Reshaping a minibinder against a Hathewaya PRC-barrel protein

The starting design was an 89-residue minibinder modelled against a PRC-barrel domain-containing protein from Hathewaya. Its first strand paired edge to edge with a target strand, and its first helix lay across a neighbouring, largely hydrophobic surface. All structures and outcomes here were computed, not measured.

The target: MYRIRDFYGKNIINEKGKIIGKVVDIIIDINNCNICGFSGKKNGLFSKEFYVLKKDLIYIGESIVTRRLCKKEMFTFNKIKGMEVVNLKGDVIGILEDILFCEEEFKILGLMLCENFFKNYVVGKRIVLLKDIILGESEVLFINKQPYYFYSKLNFSKDKGECDEKN

The starting design: MSRRNYEVFIDAPADQGDDLDDILAITTYLIAEAFELSEDDTDSLFDELRAAYDGDSPNASRDGNTLRVPKEDDDGDLIEINIHIRYLD

Co-folded model of the target and the binder:
Amino acid sequence: MYRIRDFYGKNIINEKGKIIGKVVDIIIDINNCNICGFSGKKNGLFSKEFYVLKKDLIYIGESIVTRRLCKKEMFTFNKIKGMEVVNLKGDVIGILEDILFCEEEFKILGLMLCENFFKNYVVGKRIVLLKDIILGESEVLFINKQPYYFYSKLNFSKDKGECDEKN
Amino acid sequence: MSRRNYEVFIDAPADQGDDLDDILAITTYLIAEAFELSEDDTDSLFDELRAAYDGDSPNASRDGNTLRVPKEDDDGDLIEINIHIRYLD
Repeated sequence: MYRIRDFYGKNIINEKGKIIGKVVDIIIDINNCNICGFSGKKNGLFSKEFYVLKKDLIYIGESIVTRRLCKKEMFTFNKIKGMEVVNLKGDVIGILEDILFCEEEFKILGLMLCENFFKNYVVGKRIVLLKDIILGESEVLFINKQPYYFYSKLNFSKDKGECDEKN
Repeated sequence: MSRRNYEVFIDAPADQGDDLDDILAITTYLIAEAFELSEDDTDSLFDELRAAYDGDSPNASRDGNTLRVPKEDDDGDLIEINIHIRYLD
């Protein structure tokens, strides 16, 4: 189970063992809900992004080893990160913050929305599925009734204090 | 004796068919991040949640849409992870 932040800054290495850059983004295919590779940058001012496709990767671990680069611009998560997500009523339900995906299949599980309200003691996340969004030029349209809401808190209880509550 | 409860609340869109495995995977990931679980403990948690939902877990239980998973912290104290799934209309 990974987030895109788990890959940021990993070295991208060619078959000869030379470091060619570092990961700066992840290539996504919204239609198939898949991760298709990574984007990288060389150190230096005004370096251009380069892309490495999943099909060309030899190894993924502490570093990423690739057979070749792809110079064709690819669609990446940072192109939509920070966009507002708007429901069909026009309400902003969150801001795209992060992406959750499965390591074994590179399957996208969901997109995490930034929780904008800071309520005391409660940390909440809204999660949307890729099938439920439509990309616009400046915002993302959410077409389902509601996102997934995930809330968690740590409580202390003495025996049986909170266990007897019925629906 | 005092024990800690870690309460997880999931408000899910109603009746989306095959979403349960995705809900459990996302829930497992978020718990694993909150407790900084190892990869092995994360896989174990997912298996326990799946088994509890199916009624097959020896250590975890299900009461309607609530899953209860006992865990030990680093000091050996018991923590009960309670996962409440509510389907929204």

Each design added substitutions to the reference, meaning the best design so far, and was compared with it.

The first design was Y6F+L30G. Binder Tyr6 had hydrogen-bonded to target Ser152 and lain against Lys153 and Leu154, while binder Leu30 rested on target Phe150. Predicted affinity stayed about level, and the starting design remained the reference. Phe6 touched only Ser152, without the hydrogen bond, and Gly30 hardly reached Phe150, suggesting that neither original side chain was essential.

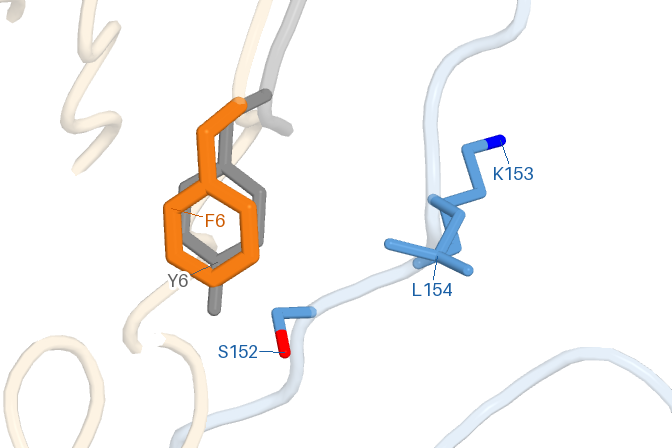
Y6F beside target Ser152, Lys153 and Leu154, with the old side chain gray, the new one orange and target residues blue. Throughout, dashed lines are the polar contacts of just the one model drawn; the discussion ignores those that don't recur across predictions.

In T27S+Y29L+L30V, binder Thr27 had grazed target Phe150, Leu30 had leaned on it, and Tyr29 had met target Arg3 and Leu100. The result was a looser predicted binder and was set aside. It could not be placed confidently on the target, so contacts offer no explanation.

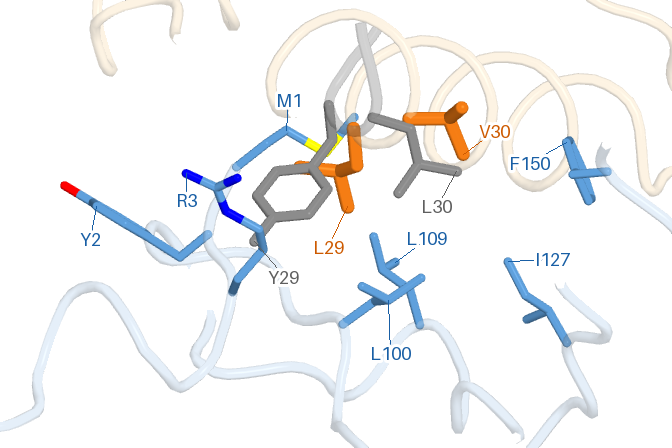
Y29L and L30V near target Arg3, Leu100 and Phe150.

S2Y+L30M+D43S replaced binder Ser2, which brushed target Ser157, Leu30, which sat on Phe150, and Asp43, which had no lasting contact. With these present, the modelled hold tightened, and this became the reference. Met30 reached target Met112, Lys125 and Ile127 as well as Phe150, binder Tyr2 lay against target Lys158, and Ser43 skimmed target Met1. Methionine's long, flexible side chain plausibly suits that broad patch, though its contribution was not isolated.

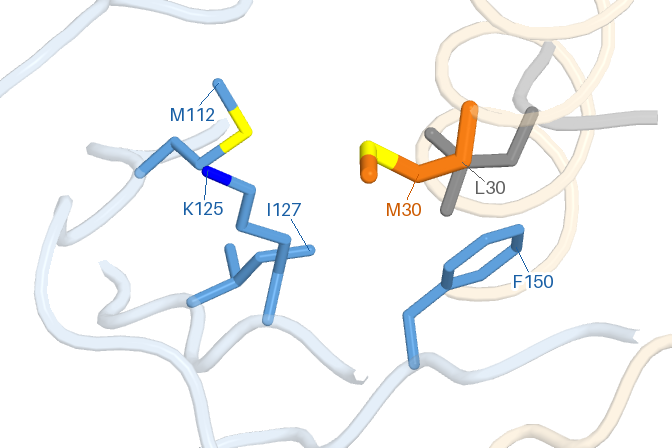
L30M among target Met112, Lys125, Ile127 and Phe150.

Next came Y29V+T42K. Binder Tyr29 had rested on target Arg3 and Leu100, and Thr42 on target Met1. The computed strength of binding persisted, and the reference stayed. Val29 touched target Met1 and Arg3, while Lys42 only grazed Met1 and Asp6. A ring at position 29 was apparently dispensable in this setting.

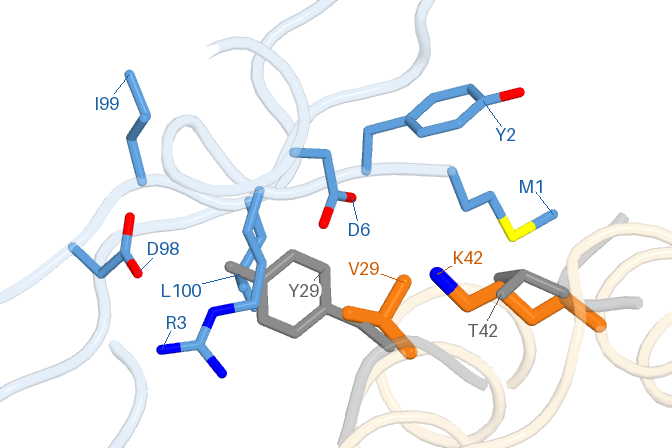
Y29V and T42K near target Met1, Arg3, Asp6 and Leu100.

N5Q+E39Q altered binder Asn5, which paired with the backbone of target Asn155 and hydrogen-bonded to Ser157, and Glu39, which touched target Tyr2 and formed a salt bridge with Lys10. Compared with the reference, it produced tighter predicted binding and was carried forward. Gln5 kept only the backbone pairing, while Gln39 traded the salt bridge for a hydrogen bond to target Tyr2. A neutral amide may suit a site that also has the acidic target Glu103 nearby.

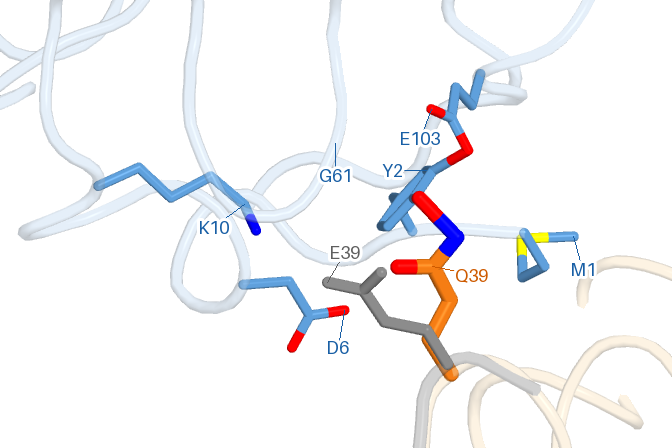
E39Q near target Tyr2, Lys10 and Glu103.

D22A+I26G changed the first helix, where binder Asp22 had barely reached target Leu109, Leu129 and Tyr148, and Ile26 had pressed on Ile127 and Tyr148. The computed verdict was improved binding, making this the reference. Ala22 settled on Tyr148, while Gly26 made only glancing contacts. Removing a charge from hydrophobic surroundings may have helped, as may letting the helix sit closer.

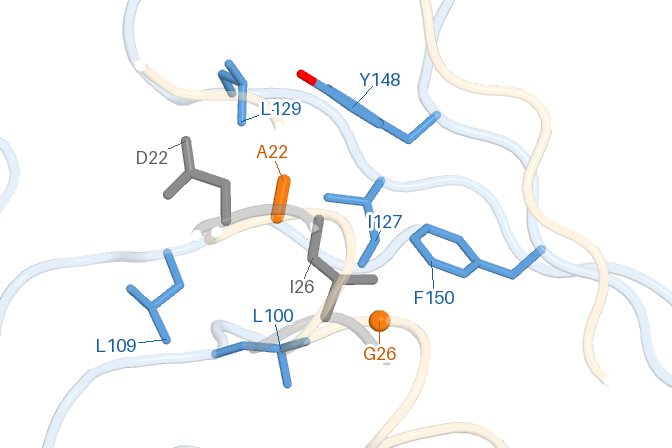
D22A and I26G facing target Leu109, Ile127, Leu129 and Tyr148.

In Y2F+F9M, binder Tyr2 had lain against target Phe156 and Lys158, and Phe9 against Tyr151 and Lys153. Predicted affinity stayed level, so neither substitution was kept. Phe2 retained Lys158, and Met9 retained its packing and backbone pairing with Tyr151. The contacts given up were probably peripheral.

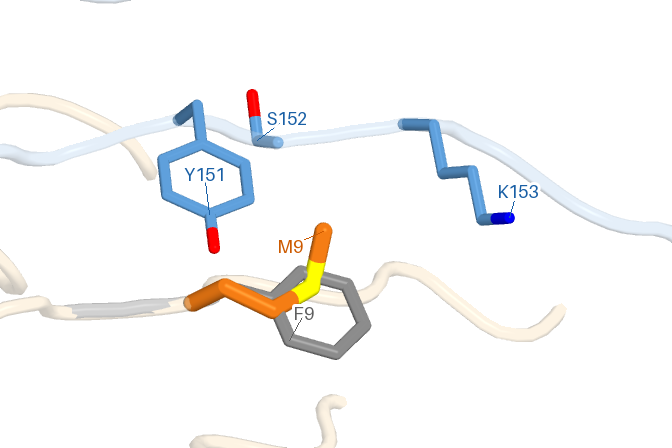
F9M beside target Tyr151, Ser152 and Lys153.

R4I+Q5R involved binder Arg4, resting on target Phe156, and Gln5, paired with the backbone of Asn155. This was a tighter binder in the model and became the reference. Ile4 and Arg5 made the same contacts as their predecessors, which leaves the gain unexplained. Isoleucine does favor strands and is a natural partner for a phenyl ring, so it may have steadied the pairing.

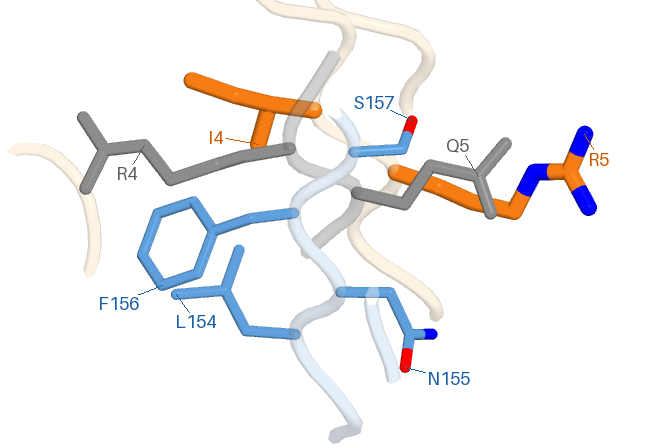
R4I and Q5R along target Leu154, Asn155, Phe156 and Ser157.

R5G+A25R+D89E replaced binder Arg5, paired with target Asn155, Ala25, tucked against Leu100 and Leu109, and Asp89, which grazed Gln146. With these in place, the predicted hold loosened, and the design was dropped. Gly5 kept its pairing and Glu89 had no stable partner. Arg25 formed salt bridges with target Glu103 and Glu104, but binder Asp21 lost its own with target Lys107, and binder Met1 unpaired from target Asp159. The long arginine may have displaced the helix, or glycine may have made the strand too flexible.

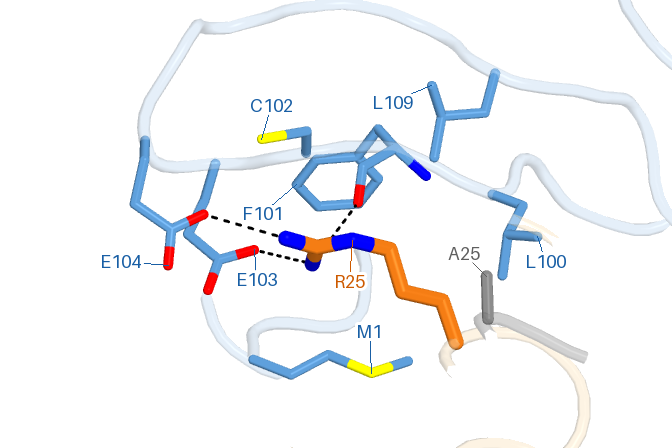
A25R near target Leu100, Glu103, Glu104 and Leu109.

F9L+F46Q exchanged two binder rings: Phe9, on target Tyr151 and Lys153, and Phe46, on target Met1 and Leu109. The computed strength of binding shrank, and the reference stood. Leu9 kept Tyr151, while Gln46 hydrogen-bonded to the backbone of target Met1 but lost Leu109. Since methionine had been tolerated at position 9, losing the hydrophobic ring at 46 seems the likelier cause.

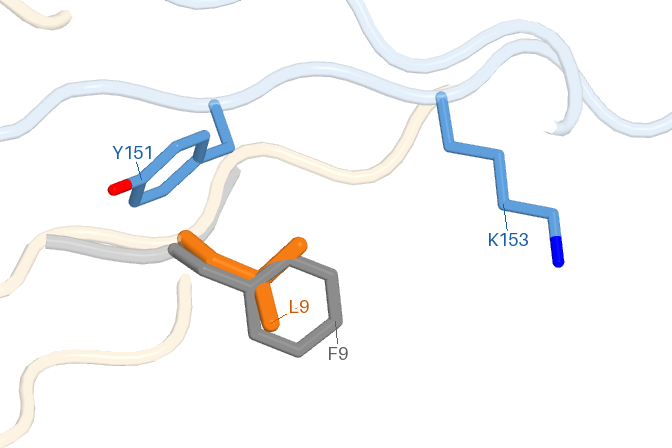
F9L beside target Tyr151 and Lys153.

A22R+G26L revisited binder Ala22, on target Tyr148, and Gly26, lightly touching Leu100, Ile127 and Phe150. Against the reference, it gave looser predicted binding and was not kept. Arg22 hydrogen-bonded to the backbone of target Leu109, and Leu26 filled in against Leu100, Ile127 and Tyr148. Yet the salt bridge to target Lys107 and the pairing with Asp159 disappeared, suggesting that the extra bulk shifted the binder.

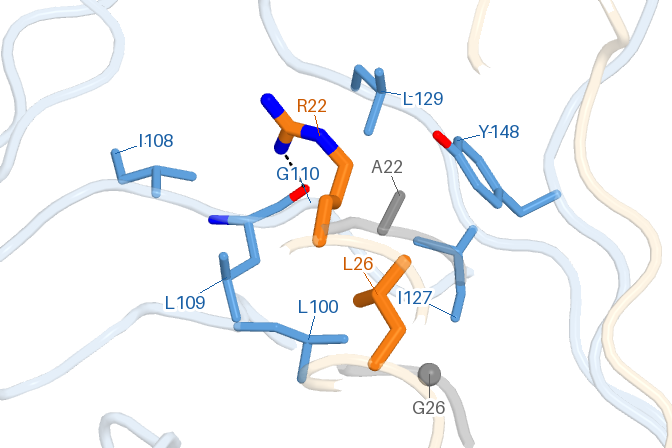
A22R and G26L among target Leu100, Leu109, Ile127, Leu129 and Tyr148.

M1V+R3K changed binder Met1 and Arg3, whose backbones paired with target Asp159 and Ser157. The model's verdict was essentially unchanged binding, leaving the reference in place. Val1 and Lys3 preserved those bonds, as one would expect when the main chain does the work.

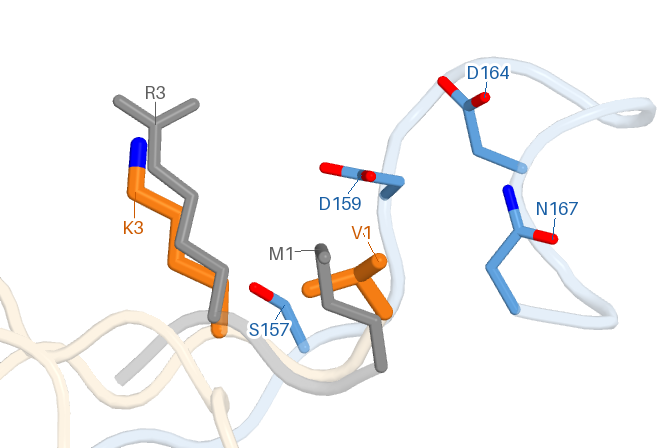
M1V and R3K near target Ser157 and Asp159.

In I10L+F46A, binder Ile10 had rested on target Phe150, and Phe46 on target Met1 and Leu109. Predicted affinity fell sharply, and the design was discarded. Leu10 touched both Tyr148 and Phe150, but Ala46 scarcely reached target Met1 and lost Leu109. This again pointed to the ring at 46, although leucine could also have disturbed the strand.

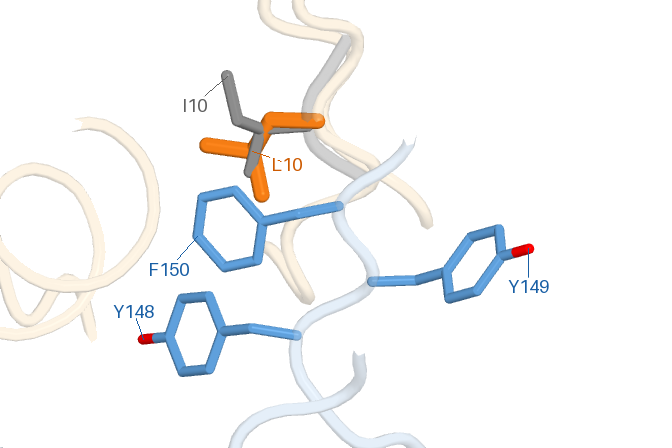
I10L beside target Tyr148, Tyr149 and Phe150.

D11R+A22I replaced binder Asp11, paired with the backbone of target Tyr149, and Ala22, on Tyr148. The model made this a far looser binder, and it was not kept. No reliable bound arrangement emerged, so there were no contacts to interpret. Crowding at position 22 would fit the earlier arginine result, but the charge reversal at 11 could equally be responsible.

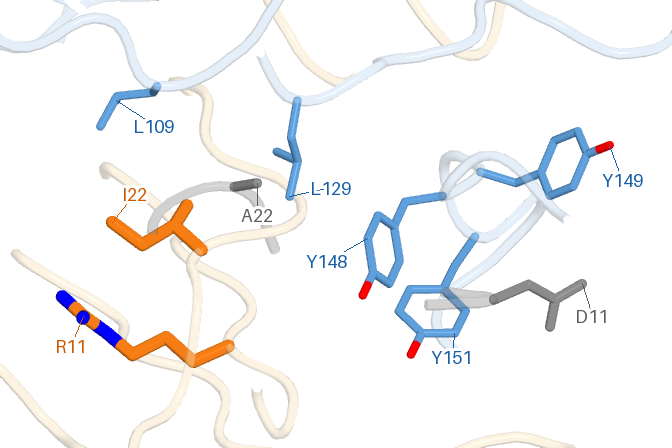
D11R and A22I near target Leu109, Tyr148, Tyr149 and Tyr151.

R5N+I10V concerned binder Arg5, paired with target Asn155, and Ile10, on Phe150. With both substitutions, the predicted hold stayed much the same, and so did the reference. Asn5 and Val10 kept those contacts. Valine is branched like isoleucine and probably did the same job, while the return to asparagine hinted that Ile4 had mattered more than Arg5.

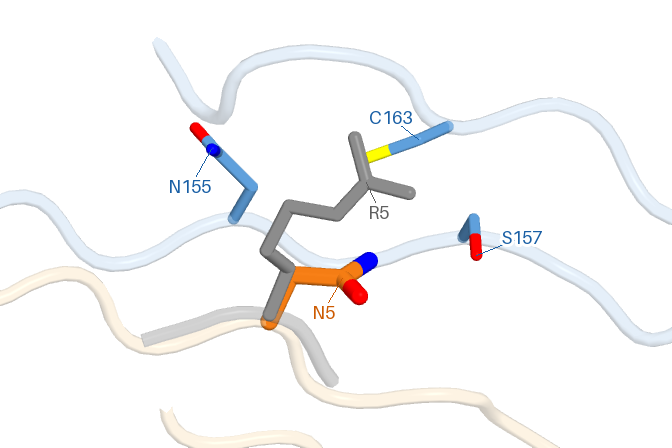
R5N near target Asn155 and Ser157.

G26W+F35Y changed binder Gly26, just touching target Leu100, Ile127 and Phe150, and Phe35, which had no regular partner. The computed strength of binding shrank greatly, and the design was dropped. Trp26 spread across those target residues and on to Met112, and Tyr35 met target Leu154, but the backbone pairing with target Asn155, Ser157 and Asp159 came undone. The large ring probably wedged the binder out of position.

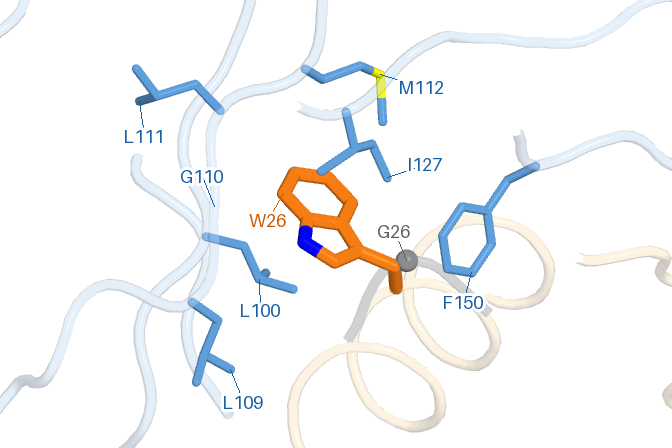
G26W among target Leu100, Met112, Ile127 and Phe150.

P13V+L88K replaced binder Pro13, nestled against target Pro147 and Tyr148, and Leu88, on Gln146. Compared with the reference, it produced much looser predicted binding and was set aside. Val13 touched Gln146 instead, Lys88 found no steady partner, and the links to target Lys107 and Asp159 were lost. Proline's rigid ring may have anchored this end of the strand, though the leucine could have mattered too.

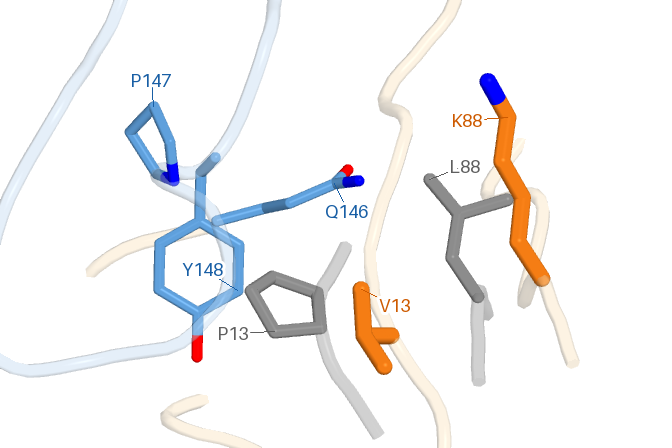
P13V and L88K near target Gln146, Pro147 and Tyr148.

The best design overall was the one reached with R4I+Q5R. It differed from the start by S2Y+R4I+N5R+D22A+I26G+L30M+E39Q+D43S and was predicted to bind far better, with a confidently modelled interface.

The final design: MYRIRYEVFIDAPADQGDDLDAILAGTTYMIAEAFELSQDDTSSLFDELRAAYDGDSPNASRDGNTLRVPKEDDDGDLIEINIHIRYLD

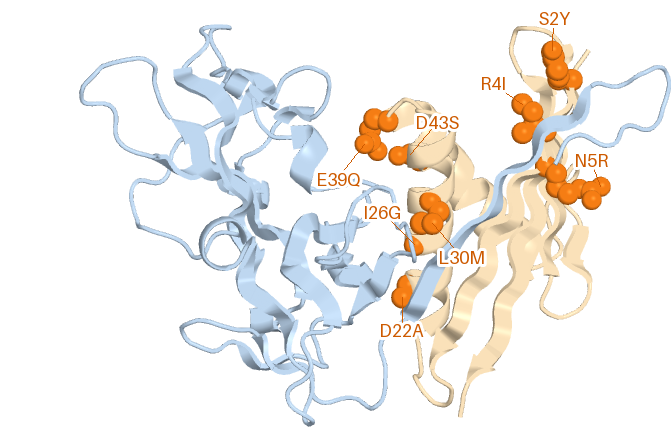
The final complex, with the target pale blue, the binder pale orange and side chains that differ from the start shown as orange spheres.

The predictions favor a binder whose odd-numbered residues from 1 to 11 pair with the target backbone from Asp159 back to Tyr149. Side chains at binder positions 1, 3 and 5 could vary. Packing along this strand came from an aromatic at 2 on target Lys158, isoleucine at 4 on Phe156, phenylalanine or methionine at 9 on Tyr151, isoleucine or valine at 10 on Phe150, and proline at 13 on Pro147 and Tyr148.

On the helices, they favor small residues at binder positions 22, 25 and 26, facing the hydrophobic surface around target Leu100, Leu109, Ile127 and Tyr148. The best design also had Asp21 bridging to target Lys107, Met30 reaching Phe150, a neutral Gln39 beside target Tyr2, and Phe46 covering target Met1 and Leu109. Because substitutions always came in groups, these individual roles remain inferences. The predictions argue against removing Phe46 or Pro13 and, most consistently, against bulk at the small helix positions, where extra local contacts repeatedly came with lost strand pairing.